# Antibody variants against a DUF2383 domain-containing protein

Target, a DUF2383 domain-containing protein from Alteromonadaceae: MSNDVKQVNKVTDVIAVLRAGADFYEESISEAEHESVKQIFAKMMFEKKAAVEALQPFAIAEQGKKETGESIAVNVRNMYTKLAGMLSFDKEHTYVSQLEEVEDKTLEVIDEALEEDQPEVCARALNEIRSTMQACHDQMKALQELTA

Starting antibody Fv, heavy and light variable domains: VH: DVQLQESGPSLVKPSQTLSLTCSVTGDSISLAKWSWIRKFPGNRLEYMGYVLTEDLTKYNPSLKSRISITRDTSKNQYYLDLNSVTTEDTATYYCANLRNGYWGQGTLVTVSA VL: DIVLTQSPATLSVTPGNSVSLSCRASQSVKMSLHWYQQKSHESPRLLIKYALLRESGIPSRFSGSGSGTDFTLSINSVETEDFGMYFCQQDKEETLTFGGGTKLEIK

Predicted complex (target, then binder):
């Protein structure tokens, strides 16, 4: 078969989760009470935007164009968080808790992409991003515990 | 340690092509947007464009018909070509990776007869 | 194109005093606004990204605030090494733009 080379797969799903997560963090900054929490949200937003930029070449390899879509699951969680925050005694902790769940989802989607037989360059990029997103997850987990 | 260094002519005649090279050390140029920015006399900064891959470039619309940004990953370099220059293209030219805040030291290019 | 208007054009300050620099966008850039310092004969130095996130190695006397269209860079207790040009930059859209700059000079 003329098509034995490994194909990029599921990178568009990773980008969609990262894009939705970045938007969620951006919208959450104004809902945070403490300056230190706003700084953490901005850092998470930055790391996700950087990861999206690094992955777009692989989205083009996968689907012929950049990925500009967003994860439905993350966007639904974003909408839920806005409603739950309006009703909460501790709005900041509500946002932190929901964003920590977004970090869990982000790692899950990256791991699903890493289970694919990716070209070596793509697998390396996904592993580097996975490492950064693990650090993001750990920071948000610690913040969740601090704000409980 | 990532370093960027511009190289090329400091004097170009009107109507010629201005060609600059950015040499990057300390990291691979793949996987990122590598940009050119210029600073005119009077301290005005203008974003010129970026290259990400051979098929993924973006140019400032004001320069679109005259500009080309290319790369050579084997040399870890990327390039600016600006055609049909005039004295209004006299500026300090910077290569940069804006997301990470990496800038070259800049090179003054004067366009004069 | 998104126009960024910085004010004032020039700001004279005695070291030790605090200052605020303004950047206004012609349309919302949300949080996609960044601040640079450029001293004479140097390349631009990234200070603040995404309106409020201080870059590594930047002194804590620098802080950013704002979102949407109105942004502020604050410098508490200006030091002599802080004099120079300050630019805001947006990347909300692919055609990135810079503000016209504010010159911070010794009074």

The site is mostly helical. It runs from target Glu26 and Ile29, past Ala42, Met45 and Phe46, to Glu53, Pro57 and Ile60, and takes in Lys66 on a loop. Residues marked heavy or light belong to the antibody and are numbered sequentially along each chain.

No experiment stands behind these structures or binding outcomes; all are computed predictions. Each mutant is built on the running best, initially the starting design, and compared with it.

## Around target Glu53 and Phe46

Q: If we swap in heavy p.Lys33Tyr/light p.Asp91Ser, is the antibody predicted to hold the target any differently?

A: Yes, it is predicted to hold on better, and both replacements enter the running best. Heavy Lys33, in CDR-H1, forms a salt bridge with target Glu53 but also sits near the like charge of target Lys66. Tyrosine still packs against Glu53 and removes that repulsion, which may outweigh the lost bridge. Light position 91 has no steady contact before or after, though its share of the gain cannot be separated out.

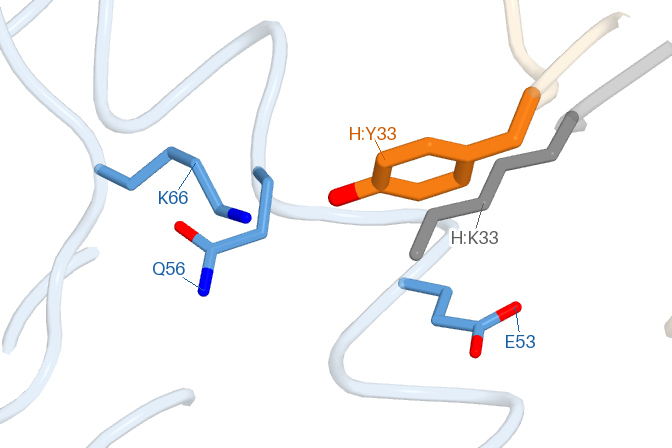
Heavy p.Lys33Tyr with target Glu53, Gln56 and Lys66, showing the old side chain in gray, the new one in orange and target residues in blue. Dashes in these pictures mark polar contacts in a single prediction; only those that persist from model to model count as bonds in the text.

Q: Claim: light p.Tyr50Trp/p.Leu52Val and the running best are predicted to bind about equally. True or false?

A: False; predicted binding is far worse, with no reliable pose. In CDR-L2, light Tyr50 lies against target Met45, Phe46 and Lys49, while light Leu52 meets Ala42 and makes a backbone hydrogen bond to Gln39. A larger ring or a shorter, branched side chain could spoil this close fit.

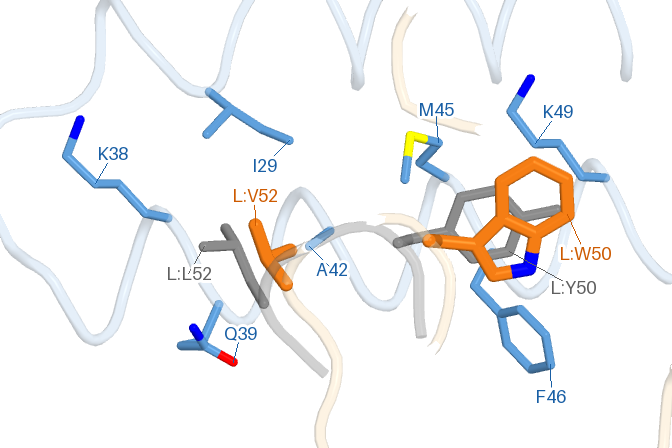
Light p.Tyr50Trp/p.Leu52Val with target Gln39, Ala42, Met45, Phe46 and Lys49.

Q: Would you kindly say whether heavy p.Tyr50Asp/p.Arg99Ile is predicted to improve on the running best?

A: No, it is a predicted step backward. Heavy Tyr50 only grazes target Lys66, and aspartate makes no lasting contact. In CDR-H3, heavy Arg99 packs against target Ala50 and forms a salt bridge with Glu53, whereas isoleucine rests on Phe46 and Glu53 without a charge pair. Either replacement could be responsible.

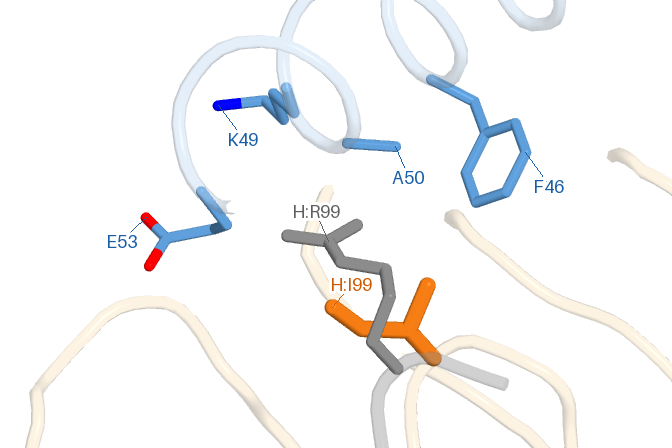
Heavy p.Arg99Ile with target Phe46, Lys49, Ala50 and Glu53.

Q: Does swapping in light p.Lys49Leu/p.Leu52Asn change the predicted hold on the target?

A: Yes, the antibody is predicted to lose much of its hold, and no dependable pose emerges. Light Lys49, a framework residue, packs against target Phe46, and leucine has less reach. Asparagine at light 52 puts a polar amide where leucine covers target Ala42. Both are plausible costs.

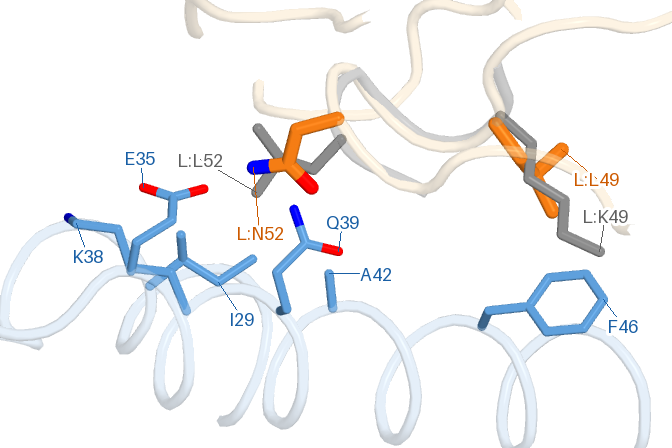
Light p.Lys49Leu/p.Leu52Asn, laid onto the running best's pose, with target Gln39, Ala42 and Phe46.

## Across the site, from target Glu26 to Lys66

Q: Claim: heavy p.Tyr33Arg/light p.Met31Phe matches the running best in predicted binding. True or false?

A: True, they are predicted to bind about equally, and the running best stays. Arginine at heavy 33 restores the salt bridge with target Glu53. In CDR-L1, phenylalanine keeps light Met31's backbone hydrogen bond to target Glu26 and its contact with Ile29, but stops packing against Glu26 and Met45. Elsewhere, light Lys30 gains a salt bridge to target Glu27 and light Glu94 loses its bridge to Lys66. Gains and losses may cancel.

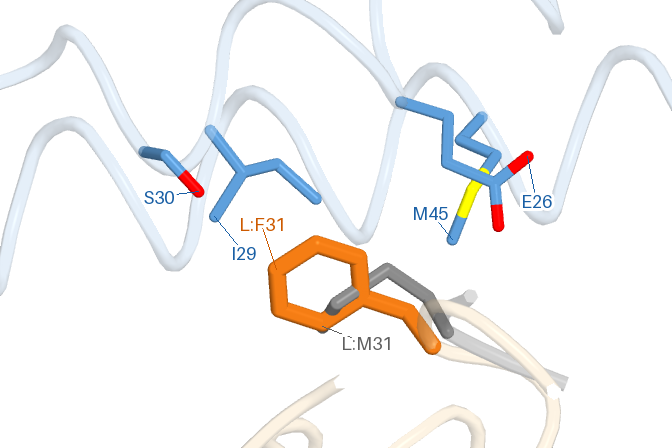
Light p.Met31Phe with target Glu26, Ile29, Ser30 and Met45.

Q: Is heavy p.Leu52Asp/light p.Lys49Val predicted to be an improvement on the running best?

A: No, it is predicted to be a long step backward, with no trustworthy pose. Heavy Leu52, in CDR-H2, sits on target Pro57, whose nonpolar ring offers a carboxylate no partner. Valine at light 49 may also be too short to reach target Phe46. The two effects cannot be told apart here.

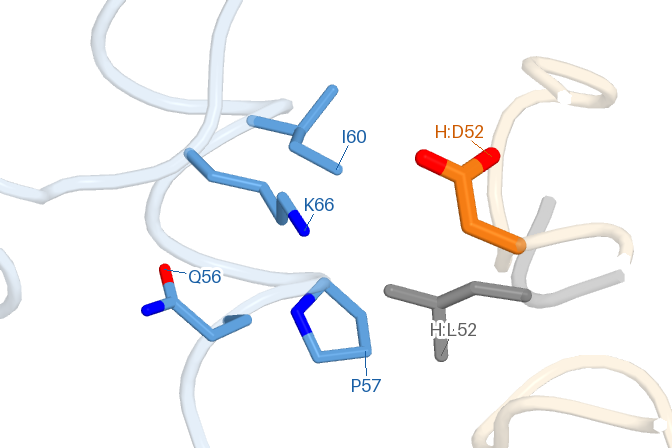
Heavy p.Leu52Asp with target Gln56, Pro57, Ile60 and Lys66.

Q: With light p.Leu52Lys/p.Glu94Gln swapped in, is the hold expected to differ?

A: Yes, it is expected to be far weaker, and the pose becomes uncertain. Lysine brings a charge to light Leu52's place beside target Ala42. In CDR-L3, glutamine removes the charge that light Glu94 uses to pair with target Lys66. Either or both may account for the loss.

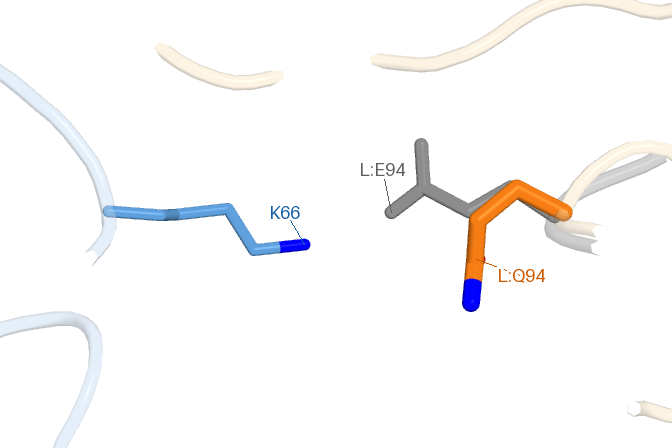
Light p.Glu94Gln, laid onto the running best's pose, with target Lys66.

## The light-chain loops

Q: Claim: light p.Met31Arg and the running best have about the same predicted binding. True or false?

A: False; the mutant is predicted to bind far worse. Arginine keeps the backbone hydrogen bond to target Glu26 and packs against Glu26 and Ile29, but loses Met45 and forms no salt bridge. Heavy Leu56 also comes away from target Lys66. A likely cost is holding an unpaired charge against a partly nonpolar patch.

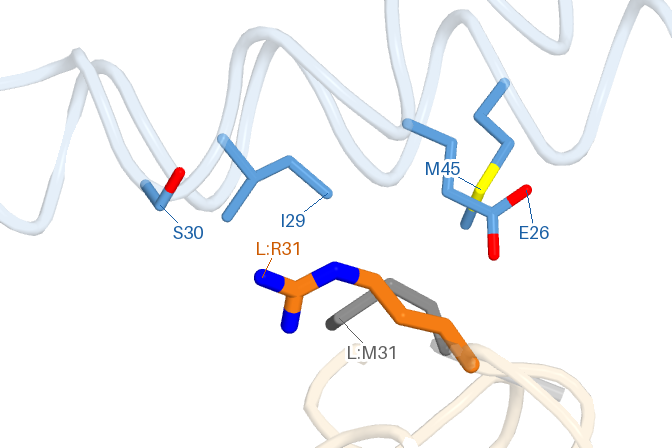
Light p.Met31Arg with target Glu26, Ile29, Ser30 and Met45.

Q: Could you say whether light p.Ser32Ala is predicted to improve on the running best?

A: No, it is a large predicted setback. Light Ser32 only brushes target Glu26, alanine has no steady contact, and neighboring light Met31 loses its packing against target Ile29. These small changes hardly explain so large a drop. The serine hydroxyl may help to shape the loop.

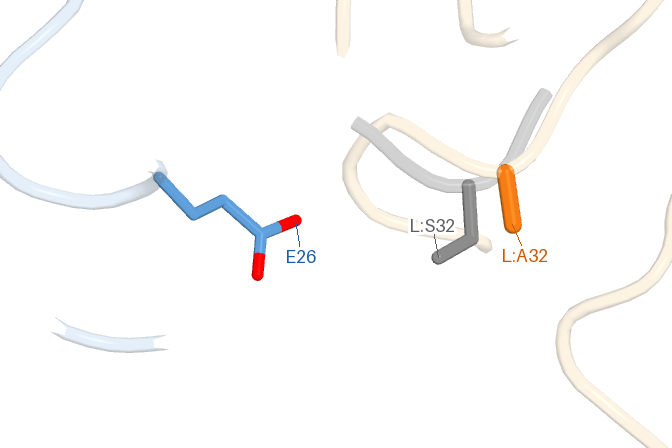
Light p.Ser32Ala with target Glu26.

Q: If we swap in light p.Tyr50Asn/p.Leu53Tyr, does the modelled hold change?

A: Yes, the modelled hold is far weaker, with no convincing pose. Asparagine lacks the broad ring that light Tyr50 lays across target Met45, Phe46 and Lys49. Light Leu53 fits against target Ala42, Lys43 and Phe46, where tyrosine may be too bulky. Neither replacement can be blamed alone.

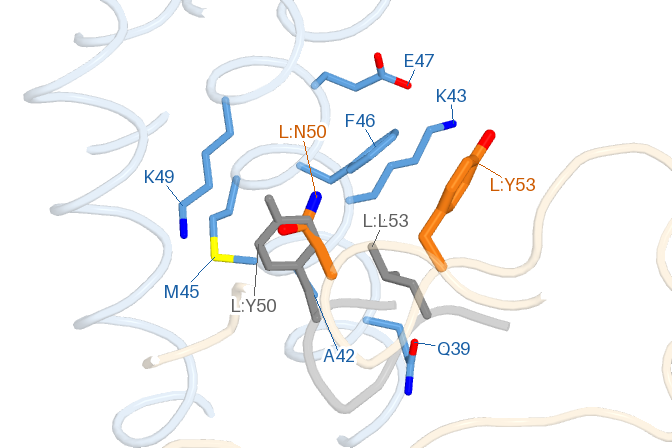
Light p.Tyr50Asn/p.Leu53Tyr with target Ala42, Lys43, Met45, Phe46 and Lys49.

Q: Claim: light p.Val29Arg leaves predicted binding about where it is. True or false?

A: False; predicted binding is worse. Valine and arginine alike make only glancing contact with target Glu26, so the contacts offer no explanation. Valine may support CDR-L1 from within, a role poorly suited to a long, charged side chain.

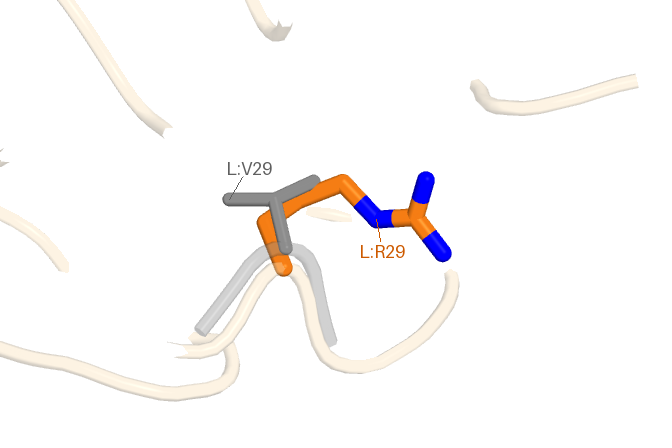
Light p.Val29Arg, with no target residue close enough to be drawn.

## The CDRs along the target helices

Q: Would you tell me whether heavy p.Leu52Arg is a predicted improvement on the running best?

A: No, it is a major step backward in predicted binding. Leucine's packing against target Pro57 disappears, and arginine brings a positive charge close to target Lys66. Heavy Leu56 loses its contact with that lysine too. Together with the aspartate mutant, this suggests that heavy 52 suits a nonpolar side chain better than either charge.

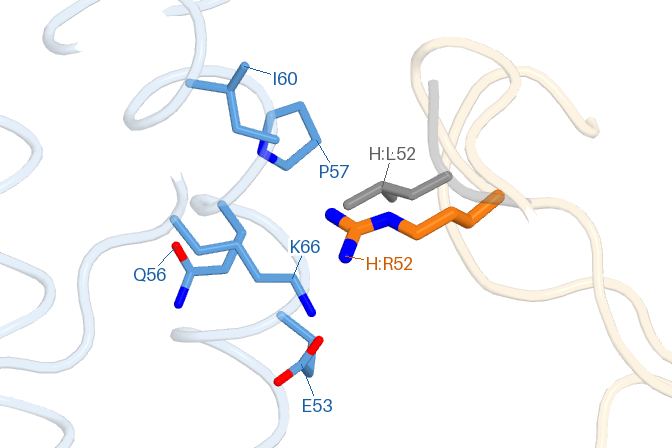
Heavy p.Leu52Arg with target Glu53, Pro57, Ile60 and Lys66.

Q: Does swapping in light p.Leu53His alter the predicted hold?

A: Yes, the antibody is predicted to hold far less well. Histidine keeps contact with target Phe46 but loses Ala42 and Lys43. The pose shifts, and heavy Tyr33 moves from target Glu53 to Pro57. A flat, more polar ring seems unable to fill the space as leucine does, with effects that reach the heavy chain.

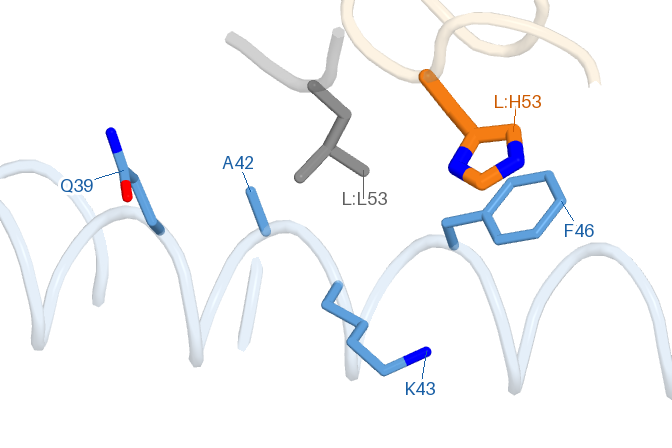
Light p.Leu53His with target Gln39, Ala42, Lys43 and Phe46.

Q: Claim: light p.Met31Tyr and the running best are expected to bind about equally. True or false?

A: False; the mutant is expected to bind better and becomes the running best. Tyrosine keeps the backbone hydrogen bond to target Glu26 and packs against Glu26 and Ile29, while Met45 drops out. Arginine makes those same contacts, so they do not explain the gain. An uncharged ring with a polar tip may suit this mixed surface better. Phenylalanine, tried only alongside another replacement, leaves the hydroxyl's role unsettled.

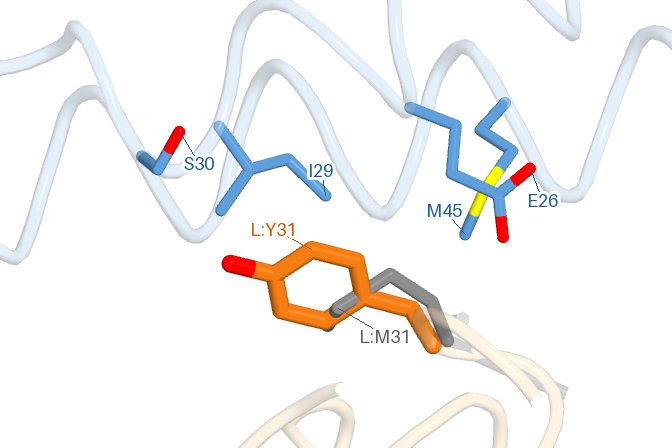
Light p.Met31Tyr with target Glu26, Ile29, Ser30 and Met45.

Q: Is heavy p.Leu56Tyr/p.Arg99Gln predicted to be an improvement on the running best?

A: Yes, it is a predicted improvement, and both replacements are kept. Tyrosine at heavy 56 packs against target Ile60 and Lys66, as leucine does, but offers a broader face. Glutamine at heavy 99 has no steady contact, giving up arginine's packing against target Phe46 and Glu53 and its salt bridge. Meanwhile heavy Tyr33 gains a hydrogen bond to Glu53 and packs against Lys66, and heavy Leu31 reaches Pro57. The bridge appears dispensable here, though neither replacement can take sole credit.

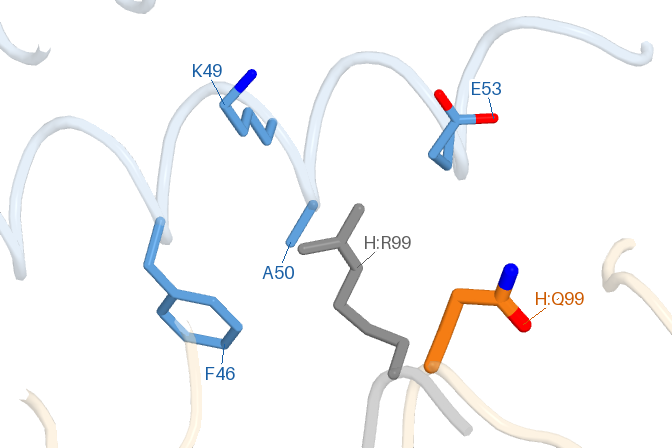
Heavy p.Arg99Gln with target Phe46, Lys49, Ala50 and Glu53.

## What this target wants

The best design overall carries heavy p.Lys33Tyr/p.Leu56Tyr/p.Arg99Gln and light p.Met31Tyr/p.Asp91Ser. It is predicted to bind far better than the start, with a confidently modelled interface.

Final design: VH: DVQLQESGPSLVKPSQTLSLTCSVTGDSISLAYWSWIRKFPGNRLEYMGYVLTEDYTKYNPSLKSRISITRDTSKNQYYLDLNSVTTEDTATYYCANLQNGYWGQGTLVTVSA VL: DIVLTQSPATLSVTPGNSVSLSCRASQSVKYSLHWYQQKSHESPRLLIKYALLRESGIPSRFSGSGSGTDFTLSINSVETEDFGMYFCQQSKEETLTFGGGTKLEIK

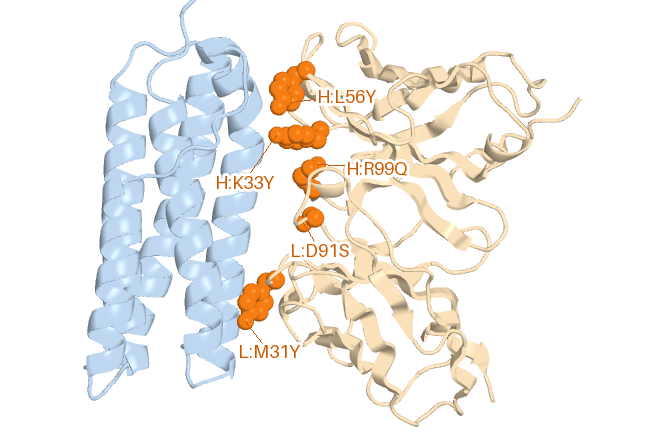
The whole final complex, with the target in pale blue, the antibody in pale orange and the side chains that differ from the start as orange spheres.

On the light chain, the predictions favor keeping Lys49, Tyr50, Leu52 and Leu53 against the target helix from Gln39 to Lys49. Every mutant touching this group fares far worse, although only Leu53 is tested alone. They also favor tyrosine at light 31, which in the final model meets target Glu26, Ile29 and Met45, with light Val29 and Ser32 left in place.

On the heavy chain, the predictions favor nonpolar packing from Leu52 against target Pro57 and Ile60, with Leu31 beside it on Pro57, Phe58 and Val121. Tyrosines combine packing with hydrogen bonding around the target's charges: heavy Tyr33 hydrogen-bonds to Glu53 and Lys66, heavy Tyr50 hydrogen-bonds to Lys66, and heavy Tyr56 lies against Ile60 and Lys66. Light Glu94 supplies Lys66 with an opposite charge.

The predictions argue against arginine at light 29, light 31 or heavy 52, against histidine at light 53, and against assuming that a small replacement with little contact is harmless. Close, mostly uncharged packing appears to count for more than a salt bridge to target Glu53.